# Interface edits in an antibody Fv against an ankyrin repeat protein

The target is an ankyrin repeat domain-containing protein from Actinomycetes.

Target sequence (residues cited without a prefix): MGESQDGWTDVRSSVEHEDLPRLRDLLNAGGEVNEVYRGFPLLHHAIDTEADGALQTGEPLHVDVTAFLLARGADPKLKNQFGQDARAFAVARDHWLAVELIDGLAFERGG

Starting Fv (heavy chain H: and light chain L:, each numbered sequentially): VH: QVQLQESGPGLVKPSQTLSLTCSFSGFKNILNYTEVGWIRQPSGKGLEWLAYIYPNDTTDYNPSLKSRLTISKDTSKNQVSLKITSVTAADTAVYFCARVRHYVLDYWGQGTLVTVSS VL: DIQMTQSTSSLSASVGDRVTITCRASQRIYNRLAWYQQKPGKAVKLLIYYATLLRSGVPSRFSGSGSGTDYTLTISSLQQEDFATYFCQQFYSTPETFGQGTKLEIK

Co-folded model of the target and the binder:
Amino acid sequence: MGESQDGWTDVRSSVEHEDLPRLRDLLNAGGEVNEVYRGFPLLHHAIDTEADGALQTGEPLHVDVTAFLLARGADPKLKNQFGQDARAFAVARDHWLAVELIDGLAFERGG
Amino acid sequence: QVQLQESGPGLVKPSQTLSLTCSFSGFKNILNYTEVGWIRQPSGKGLEWLAYIYPNDTTDYNPSLKSRLTISKDTSKNQVSLKITSVTAADTAVYFCARVRHYVLDYWGQGTLVTVSS
Amino acid sequence: DIQMTQSTSSLSASVGDRVTITCRASQRIYNRLAWYQQKPGKAVKLLIYYATLLRSGVPSRFSGSGSGTDYTLTISSLQQEDFATYFCQQFYSTPETFGQGTKLEIK
Repeated sequence: MGESQDGWTDVRSSVEHEDLPRLRDLLNAGGEVNEVYRGFPLLHHAIDTEADGALQTGEPLHVDVTAFLLARGADPKLKNQFGQDARAFAVARDHWLAVELIDGLAFERGG
Repeated sequence: QVQLQESGPGLVKPSQTLSLTCSFSGFKNILNYTEVGWIRQPSGKGLEWLAYIYPNDTTDYNPSLKSRLTISKDTSKNQVSLKITSVTAADTAVYFCARVRHYVLDYWGQGTLVTVSS
Repeated sequence: DIQMTQSTSSLSASVGDRVTITCRASQRIYNRLAWYQQKPGKAVKLLIYYATLLRSGVPSRFSGSGSGTDYTLTISSLQQEDFATYFCQQFYSTPETFGQGTKLEIK
């Protein structure tokens, strides 16, 4: 059963629930940080969850799940099913912390 | 809090065009990052999807109704609209708009009843 | 099209009861199944997605189970606010389709 590329995985569930300890354990056990579910990369899922959580609850925006995935090798250049890479998606979601983080990584590598 | 709200005519005569609007409150730029859909439910019947519109402006229509449906969005007003032409009594239903997140409908409006009657 | 069947259209229960609602797909859907709660005049609420995952903010008395073609929504201890109509939906293949609903009524 090939859940990692075309299915909903425990890795994706841990991102959806913002469960960083579980996400860490799953990635350490060989989970795929660049997995894609029906055209939606895991990094975009983290950005979506963080932005949507702040919107729904009114609590301050955070970026810890996104940052963790990037630190573990998530590719911000992957595009979702609508042609948006992680930066474009973060802009659309008004997730300014993720935009700052992605831009900061690009500057270090490009600079 | 975040909400979707349908607005419709209530009563429409046969052969006329039914126009519906979905408005979003508490969502910034929702039409730039997610797909929005219309679903209807005739009285005592199941749910039937009608149309989806995507951030990249592509659309999907229920094939059985496609010739009569038009979905559109107005990003500046944060609104999605649906038109159904040449209505009959079979189009009487409660009409819902909903946000699609990860292929499920995670926020719905409360629905608006449209009756097609002479 | 994949047909979704909820064999019970109406179910009576009392506050505190354990309630199960079933949904059967006409073919395997590999856990691509969601459960919704509908009350008259209210926005429909997503409860469960991917057959077993509880949406954030939904009370833990709701749970989903099943595999293959047979899926179940369980309410472990029914509360007054749980009297509603419950729908399943498959999202394995297009068109995404819904069960006809199970109305949960107070006994």

All structures and binding effects described here come from computed models of the complex, and none is measured.

## The CDR-H1 and CDR-L1 loops

Mutant 1 combines H:Asn29 to Met, H:Tyr54 to Thr and L:Arg32 to Phe, and is predicted to be strongly deleterious relative to the starting Fv, the initial template. In that template, H:Tyr54 rests against Phe82, L:Arg32 hydrogen-bonds to the Asp6 backbone, and H:Asn29 grazes Ala92. The mutant cannot be placed reliably on the target, so its contacts offer no explanation.

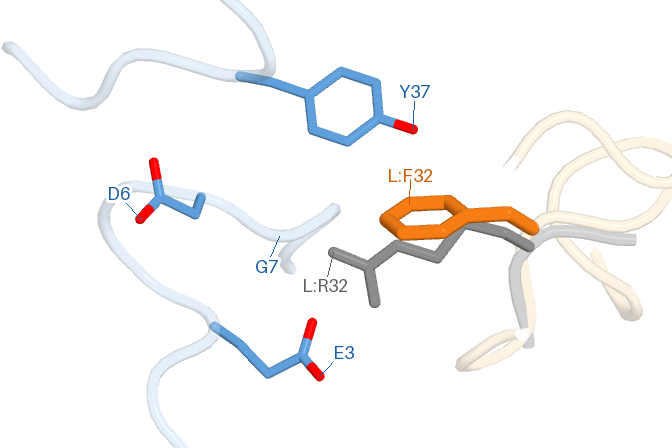
L:Arg32 to Phe, overlaid on the template's pose near Asp6 and Tyr37, with the old side chain gray, the new one orange and target residues blue. The close-ups each come from a single predicted structure, whose polar contacts are dashed; the description keeps to bonds found in a majority of the models.

Mutant 2 carries H:Asn32 to Gly, H:Glu35 to Val and L:Arg32 to Thr. The predicted effect is neutral, and the template stays. H:Gly32 keeps the main-chain hydrogen bond to Gln84, which needs no side chain, and H:Val35 remains marginal to Phe82. L:Thr32 loses the bond to Asp6, suggesting that it is dispensable or is offset by a new one between H:His102 and Asp48.

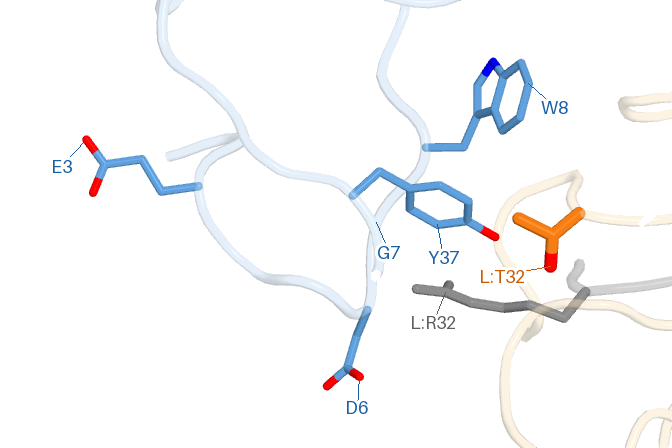
L:Arg32 to Thr beside Asp6, Trp8 and Tyr37.

## CDR-H3 at Tyr37 and Arg38

In mutant 3, H:Asn32 to Ser, H:Tyr103 to Phe and H:Val104 to Thr are together predicted to be beneficial. H:Ser32 preserves the backbone bond to Gln84, and H:104 makes no stable contact before or after. H:Phe103 still lies against Tyr37 and Arg38, without the hydroxyl that bonded to the Arg38 backbone. Nearby, H:Arg101 gains a salt bridge to Asp52 and H:His102 a hydrogen bond to Glu16, so the loop may sit more favorably. All three edits enter the template.

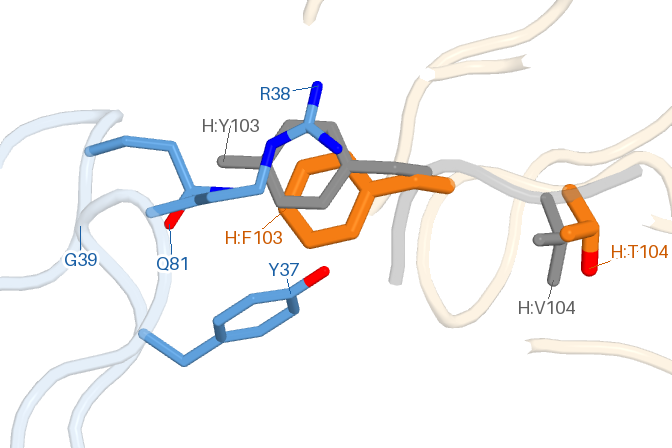
H:Tyr103 to Phe and H:Val104 to Thr near Tyr37, Arg38 and Gln81.

Mutant 4, with H:Ser32 to Lys, H:Asn56 to Asp and H:Phe103 to Tyr, is predicted to be deleterious. H:Lys32 keeps the Gln84 bond and reaches Ala92, H:Asp56 stays against Phe82, and H:Tyr103 recovers its bond to Arg38. Only the packing of H:Glu35 against Phe82 is lost, so the contacts explain little.

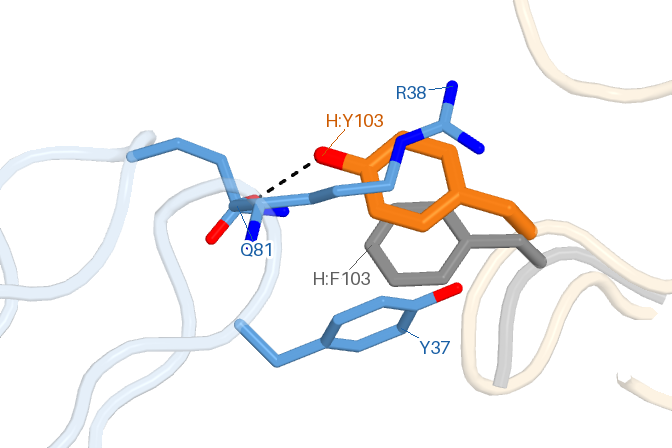
H:Phe103 to Tyr with Tyr37, Arg38 and Gln81.

## The acidic patch and its neighbors Trp8 and Phe82

Mutant 5 introduces H:Pro55 to Ser, L:Tyr49 to Arg and L:Tyr92 to Phe, with a strongly deleterious predicted effect. L:Arg49 forms a salt bridge to Glu16 but gives up the tyrosine's packing against Trp8. H:Ser55 largely leaves Phe82, and L:92 has no lasting contact either way. The H:Lys28 salt bridge to Asp94 and the H:Ser32 bond to Gln84 also disappear. One new charge pair apparently cannot make up for these scattered losses.

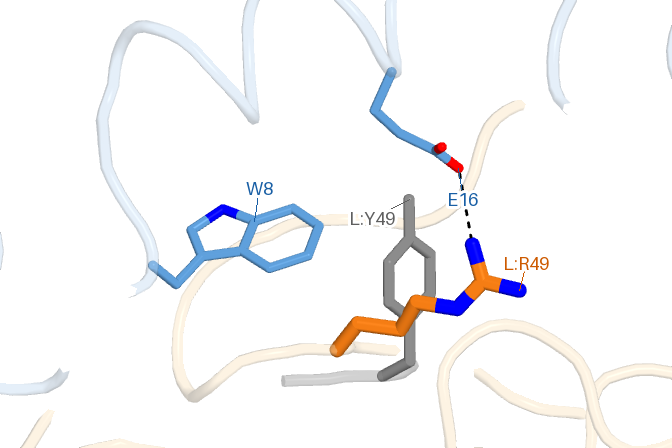
L:Tyr49 to Arg beside Trp8 and Glu16.

H:Glu35 to Val, H:Arg101 to Leu and L:Tyr50 to Val make up mutant 6, which is predicted to be strongly deleterious. The template's H:Arg101 pairs with Glu16, Asp48 and Asp52 and hydrogen-bonds to Thr49, whereas the uncharged leucine only brushes Asp48. H:Val35 and L:Val50 maintain contact with Phe82 and Trp8, respectively. Removing the arginine from this acidic patch is therefore the likeliest cause, although the edit is not isolated.

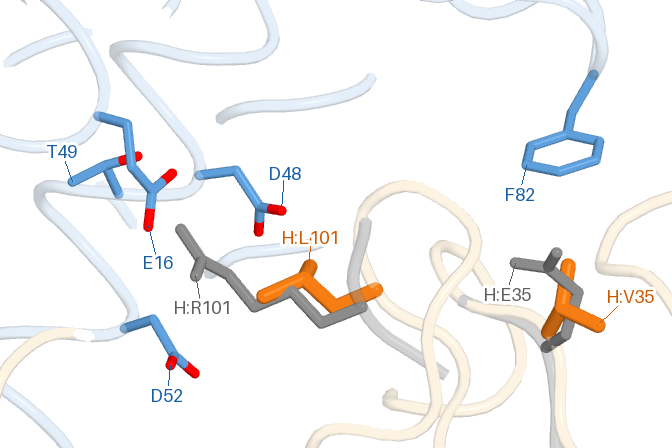
H:Arg101 to Leu and H:Glu35 to Val with Glu16, Asp48, Asp52 and Phe82.

For mutant 7, comprising H:Tyr54 to Leu, H:Phe103 to Arg and L:Tyr49 to Arg, the prediction is strongly deleterious. H:Leu54 still meets Phe82, but H:Arg103 loses Tyr37 and brings a positive charge next to Arg38, probably causing repulsion. L:Arg49 again trades Trp8 packing for a Glu16 salt bridge. As in mutant 5, the distant links to Asp94 and Gln84 vanish, hinting that this shared edit shifts the Fv.

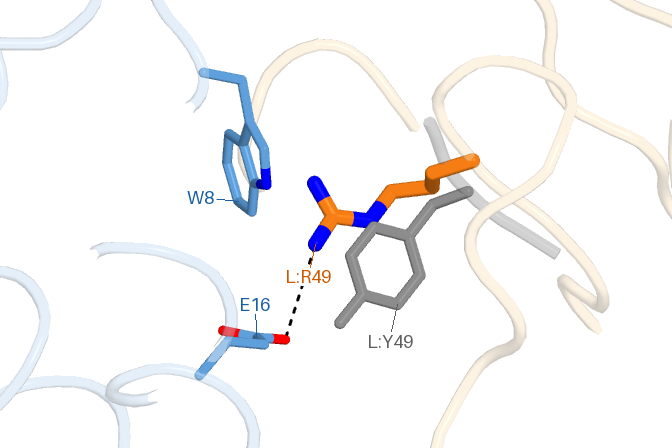
L:Tyr49 to Arg, shown with Trp8 and Glu16.

## CDR-H1 near Arg93 and the light chain near Trp8

Mutant 8 contains H:Tyr33 to Ile, H:Arg99 to Trp and L:Tyr30 to Arg, and is predicted to be strongly deleterious. H:Ile33 covers Phe89, Ala92 and Arg93 as the tyrosine did, and L:Arg30 merely skims Ser4 and Gly7. H:Trp99 removes a like charge near Arg93 but forfeits the salt bridge to Asp52, while H:Arg101 loses its bridge to Glu16. Poorer pairing with the acidic patch plausibly outweighs new contacts from H:Phe27 and H:Asn29.

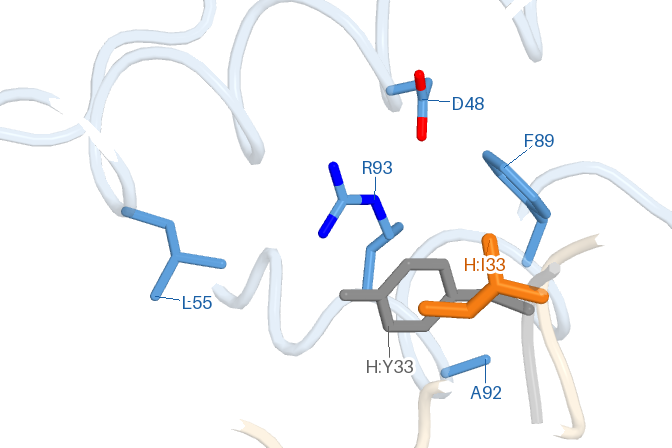
H:Tyr33 to Ile near Phe89, Ala92 and Arg93.

The edits in mutant 9 are H:Lys28 to Tyr, H:Asn29 to Phe and L:Tyr50 to Met. Their predicted effect is strongly deleterious. Neither new ring settles on the target, and the salt bridge from H:Lys28 to Asp94 is gone. L:Met50 retains contact with Trp8, but H:Val2 leaves Leu55 and H:Glu35 leaves Phe82. The added bulk may disturb CDR-H1.

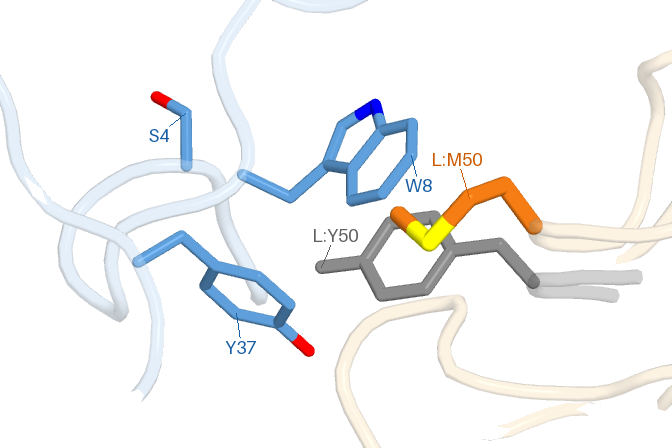
L:Tyr50 to Met with Ser4, Trp8 and Tyr37.

Mutant 10 joins H:Lys28 to His, H:Pro55 to Phe and L:Tyr49 to Ile, a set predicted to be strongly deleterious. H:Phe55 spans Phe82 and Gln84, and L:Ile49 still touches Trp8. However, H:His28 loses Asp94, the isoleucine cannot hydrogen-bond to Glu16, and H:Ser32 loses its bond to Gln84. The extra packing seems a poor exchange for these polar contacts.

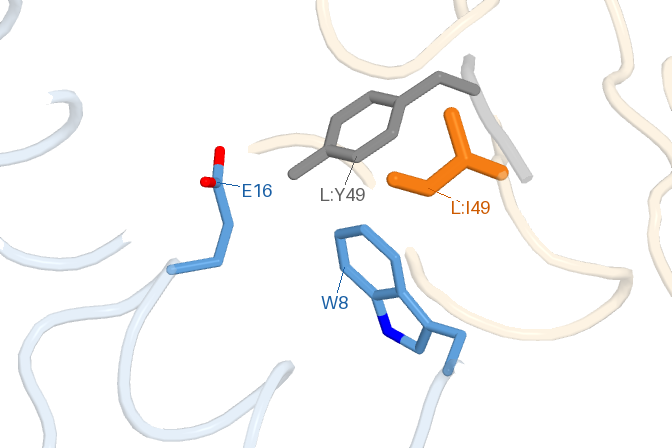
L:Tyr49 to Ile next to Trp8 and Glu16.

With H:Ser32 to Ile, H:Pro55 to Met and L:Phe91 to Trp, mutant 11 is predicted to be strongly deleterious. H:Met55 holds Phe82 and L:Trp91 gains contact with Trp8, but two main-chain hydrogen bonds are lost: H:32 with Gln84, and L:91 with Arg38. Asn, Gly, Ser and Lys can all support the former, so the branched isoleucine may displace the backbone. That bond also disappears in both earlier mutants that replace H:Pro55, leaving the cause open.

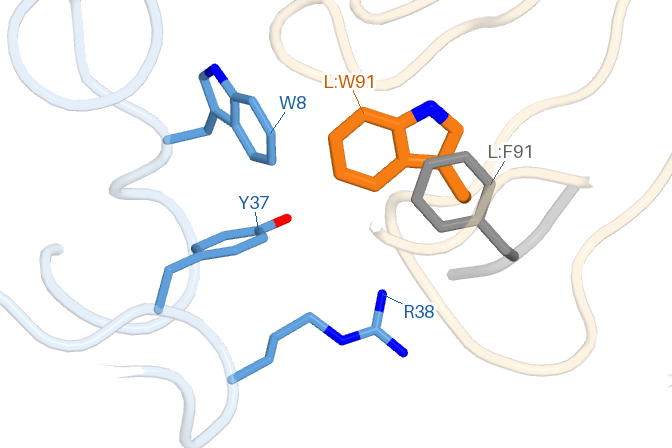
L:Phe91 to Trp among Trp8, Tyr37 and Arg38.

## CDR-H3 along Glu16, His45 and Asp52

Mutant 12 carries H:Lys28 to Glu, H:Arg101 to Leu and L:Tyr49 to Ala, and is predicted to be strongly deleterious. No dependable model of the complex emerges. Judging from the template alone, the edits put a negative charge near Asp94, remove the acidic patch's main partner, and delete a ring that contacts Trp8 and Glu16.

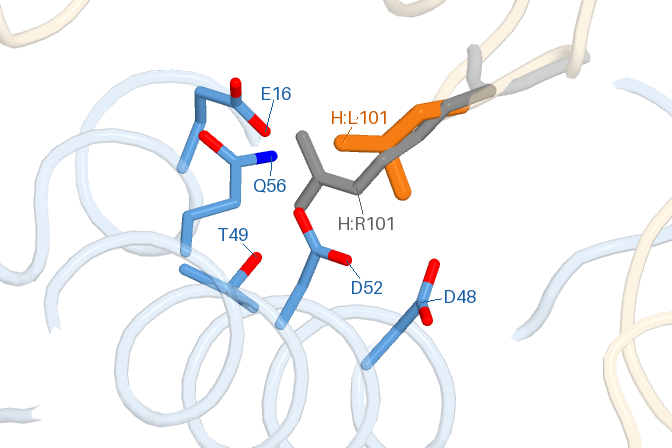
H:Arg101 to Leu with Glu16, Asp48, Thr49 and Asp52.

In mutant 13, H:Phe27 to Tyr, H:Arg101 to Lys and H:Phe103 to Tyr are predicted to be deleterious. H:Tyr27 adds a hydrogen bond to Gln56, while H:Tyr103 bonds to Arg38 but leaves Tyr37. Despite its charge, H:Lys101 makes only glancing contact with Asp48 and Asp52. The patch probably suits arginine's broad guanidinium group, which can engage several acceptors at once.

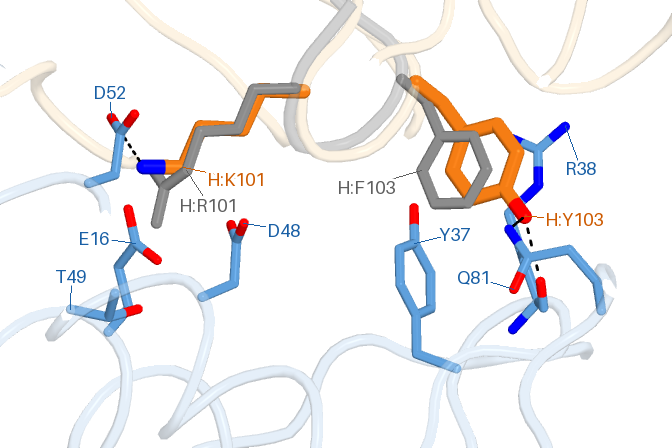
H:Arg101 to Lys and H:Phe103 to Tyr near Glu16, Tyr37, Arg38, Asp48 and Asp52.

H:Phe103 to Tyr, H:Leu105 to Phe and L:Arg55 to His give mutant 14 a deleterious prediction. H:Tyr103 keeps its packing and bonds to the Arg38 backbone, H:105 has no stable contact, and L:His55 loses a faint touch on Gln56. H:Arg101 also loses its bridge to Asp52, a possible indirect cost. None of the three mutants restoring H:Tyr103 is favored, though each includes other edits.

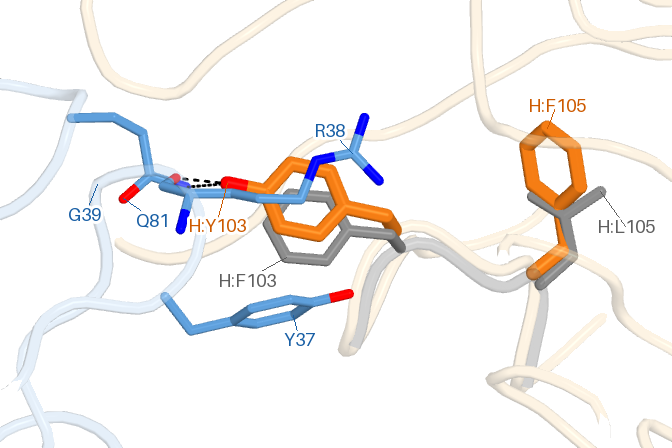
H:Phe103 to Tyr and H:Leu105 to Phe with Tyr37, Arg38 and Gly39.

Mutant 15 combines H:Tyr54 to Ile, H:Arg101 to Tyr and L:Tyr50 to Phe. It is predicted to be strongly deleterious. H:Ile54 stays on Phe82, and L:Phe50 contacts Tyr37 as well as Trp8. H:Tyr101 offers a hydrogen bond to His45 in place of the arginine's whole network, which again points to the acidic patch.

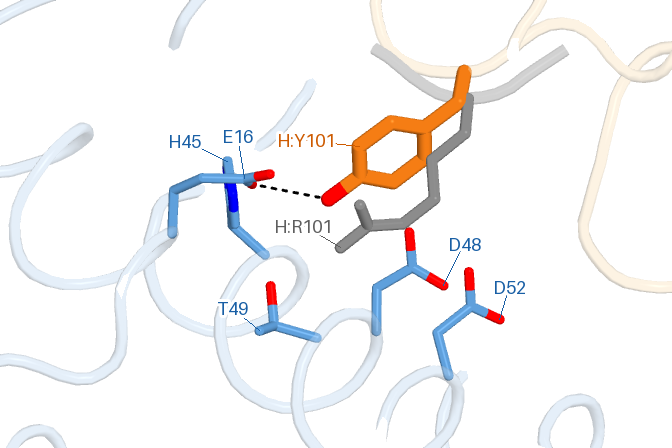
H:Arg101 to Tyr near Glu16, His45, Asp48 and Asp52.

Mutant 16 combines H:Glu35 to Thr, H:His102 to Leu and L:Tyr30 to Met, and is predicted to be beneficial. H:Leu102 gives up the histidine's hydrogen bonds to Glu16 and His45, yet still packs against both and Trp8, and adds Phe40. This largely aromatic pocket may prefer a nonpolar occupant. H:Thr35 has less contact with Phe82 and L:Met30 has no stable partner, but either could contribute indirectly. All three edits pass into the template.

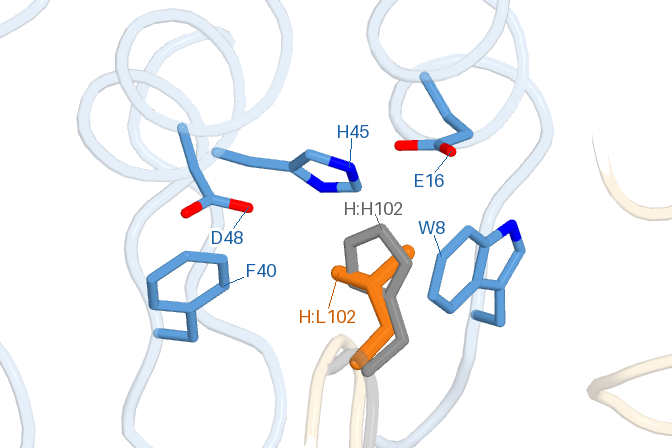
H:His102 to Leu among Trp8, Glu16, Phe40 and His45.

## The flanks at Phe82, Arg93 and Arg38

For mutant 17, H:Phe27 to Tyr, H:Tyr54 to Ala and H:Pro55 to Asn are predicted to be strongly deleterious. H:Tyr27 remains on Leu55, and both CDR-H2 residues still reach Phe82, though with less nonpolar surface to offer. The light chain gains hydrogen bonds to Glu16 and His17, while H:Arg101 loses its Asp52 bridge and H:Leu102 leaves Glu16. An altered CDR-H2 may tilt the Fv at the expense of CDR-H3.

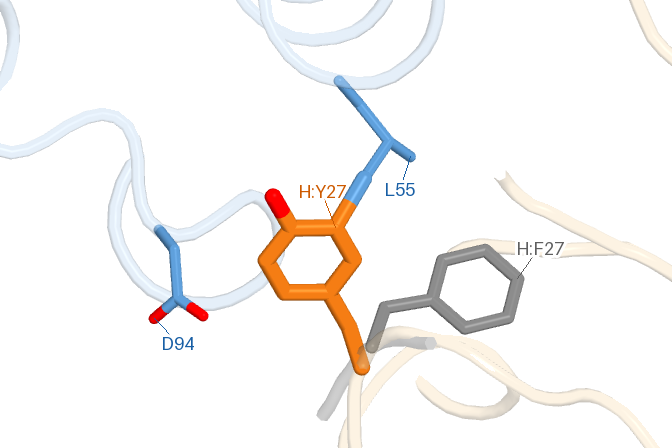
H:Phe27 to Tyr with Leu55 and Asp94.

Mutant 18 introduces H:Tyr33 to Glu, L:Arg32 to Lys and L:Phe91 to Tyr, with a deleterious predicted effect. H:Glu33 keeps its packing and adds a salt bridge to Arg93. L:Lys32 and L:Tyr91 preserve the hydrogen bonds to Asp6 and Arg38, respectively. H:Leu102 loses contact with Glu16, but the contacts otherwise look favorable and do not account for the result.

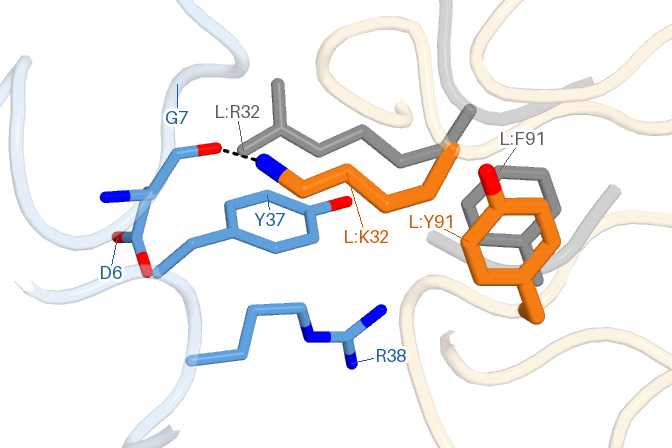
L:Arg32 to Lys and L:Phe91 to Tyr near Asp6, Tyr37 and Arg38.

## The whole interface

The best design is mutant 16, whose accumulated edits are predicted to be strongly beneficial relative to the start, with a confidently modelled interface. It carries H:Asn32 to Ser, H:Tyr103 to Phe and H:Val104 to Thr from mutant 3, plus H:Glu35 to Thr, H:His102 to Leu and L:Tyr30 to Met.

Final sequence: VH: QVQLQESGPGLVKPSQTLSLTCSFSGFKNILSYTTVGWIRQPSGKGLEWLAYIYPNDTTDYNPSLKSRLTISKDTSKNQVSLKITSVTAADTAVYFCARVRLFTLDYWGQGTLVTVSS VL: DIQMTQSTSSLSASVGDRVTITCRASQRIMNRLAWYQQKPGKAVKLLIYYATLLRSGVPSRFSGSGSGTDYTLTISSLQQEDFATYFCQQFYSTPETFGQGTKLEIK

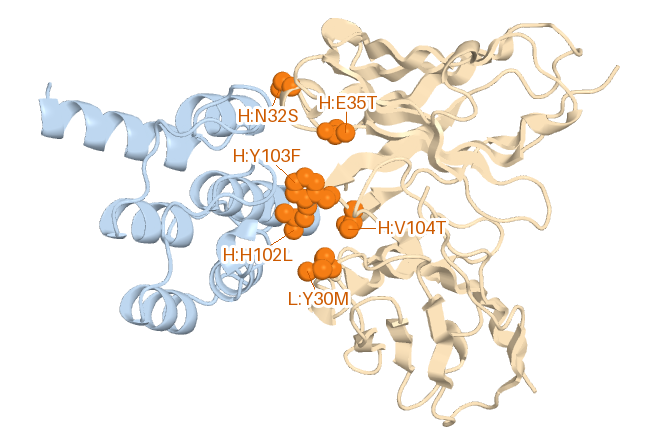
The final complex, with the target pale blue, the Fv pale orange and side chains that differ from the start as orange spheres.

The predictions favor an interface centered on CDR-H3, although every preference is inferred from combined edits. They favor arginine at H:101 to engage Glu16, Asp48, Thr49 and Asp52, supported by H:Arg99 at Asp52. Beside it, they favor leucine at H:102 among Trp8, Phe40 and His45, and phenylalanine at H:103 against Tyr37 and Arg38.

Around this center, the favored design keeps H:Tyr54 and H:Pro55 on Phe82, L:Tyr49 and L:Tyr50 on Trp8, H:Phe27 on Leu55, and H:Tyr33 on Ala92 and Arg93. H:Ser32 and L:Phe91 supply backbone hydrogen bonds to Gln84 and Arg38.

The predictions disfavor sets of edits that replace H:Arg101, even with lysine, put arginine at H:103 or L:49, or remove H:Lys28, H:Tyr54 or H:Pro55. An added salt bridge or hydrogen bond is a poor guide by itself, since both beneficial mutants give up a hydrogen bond at an edited position while keeping or extending its nonpolar packing.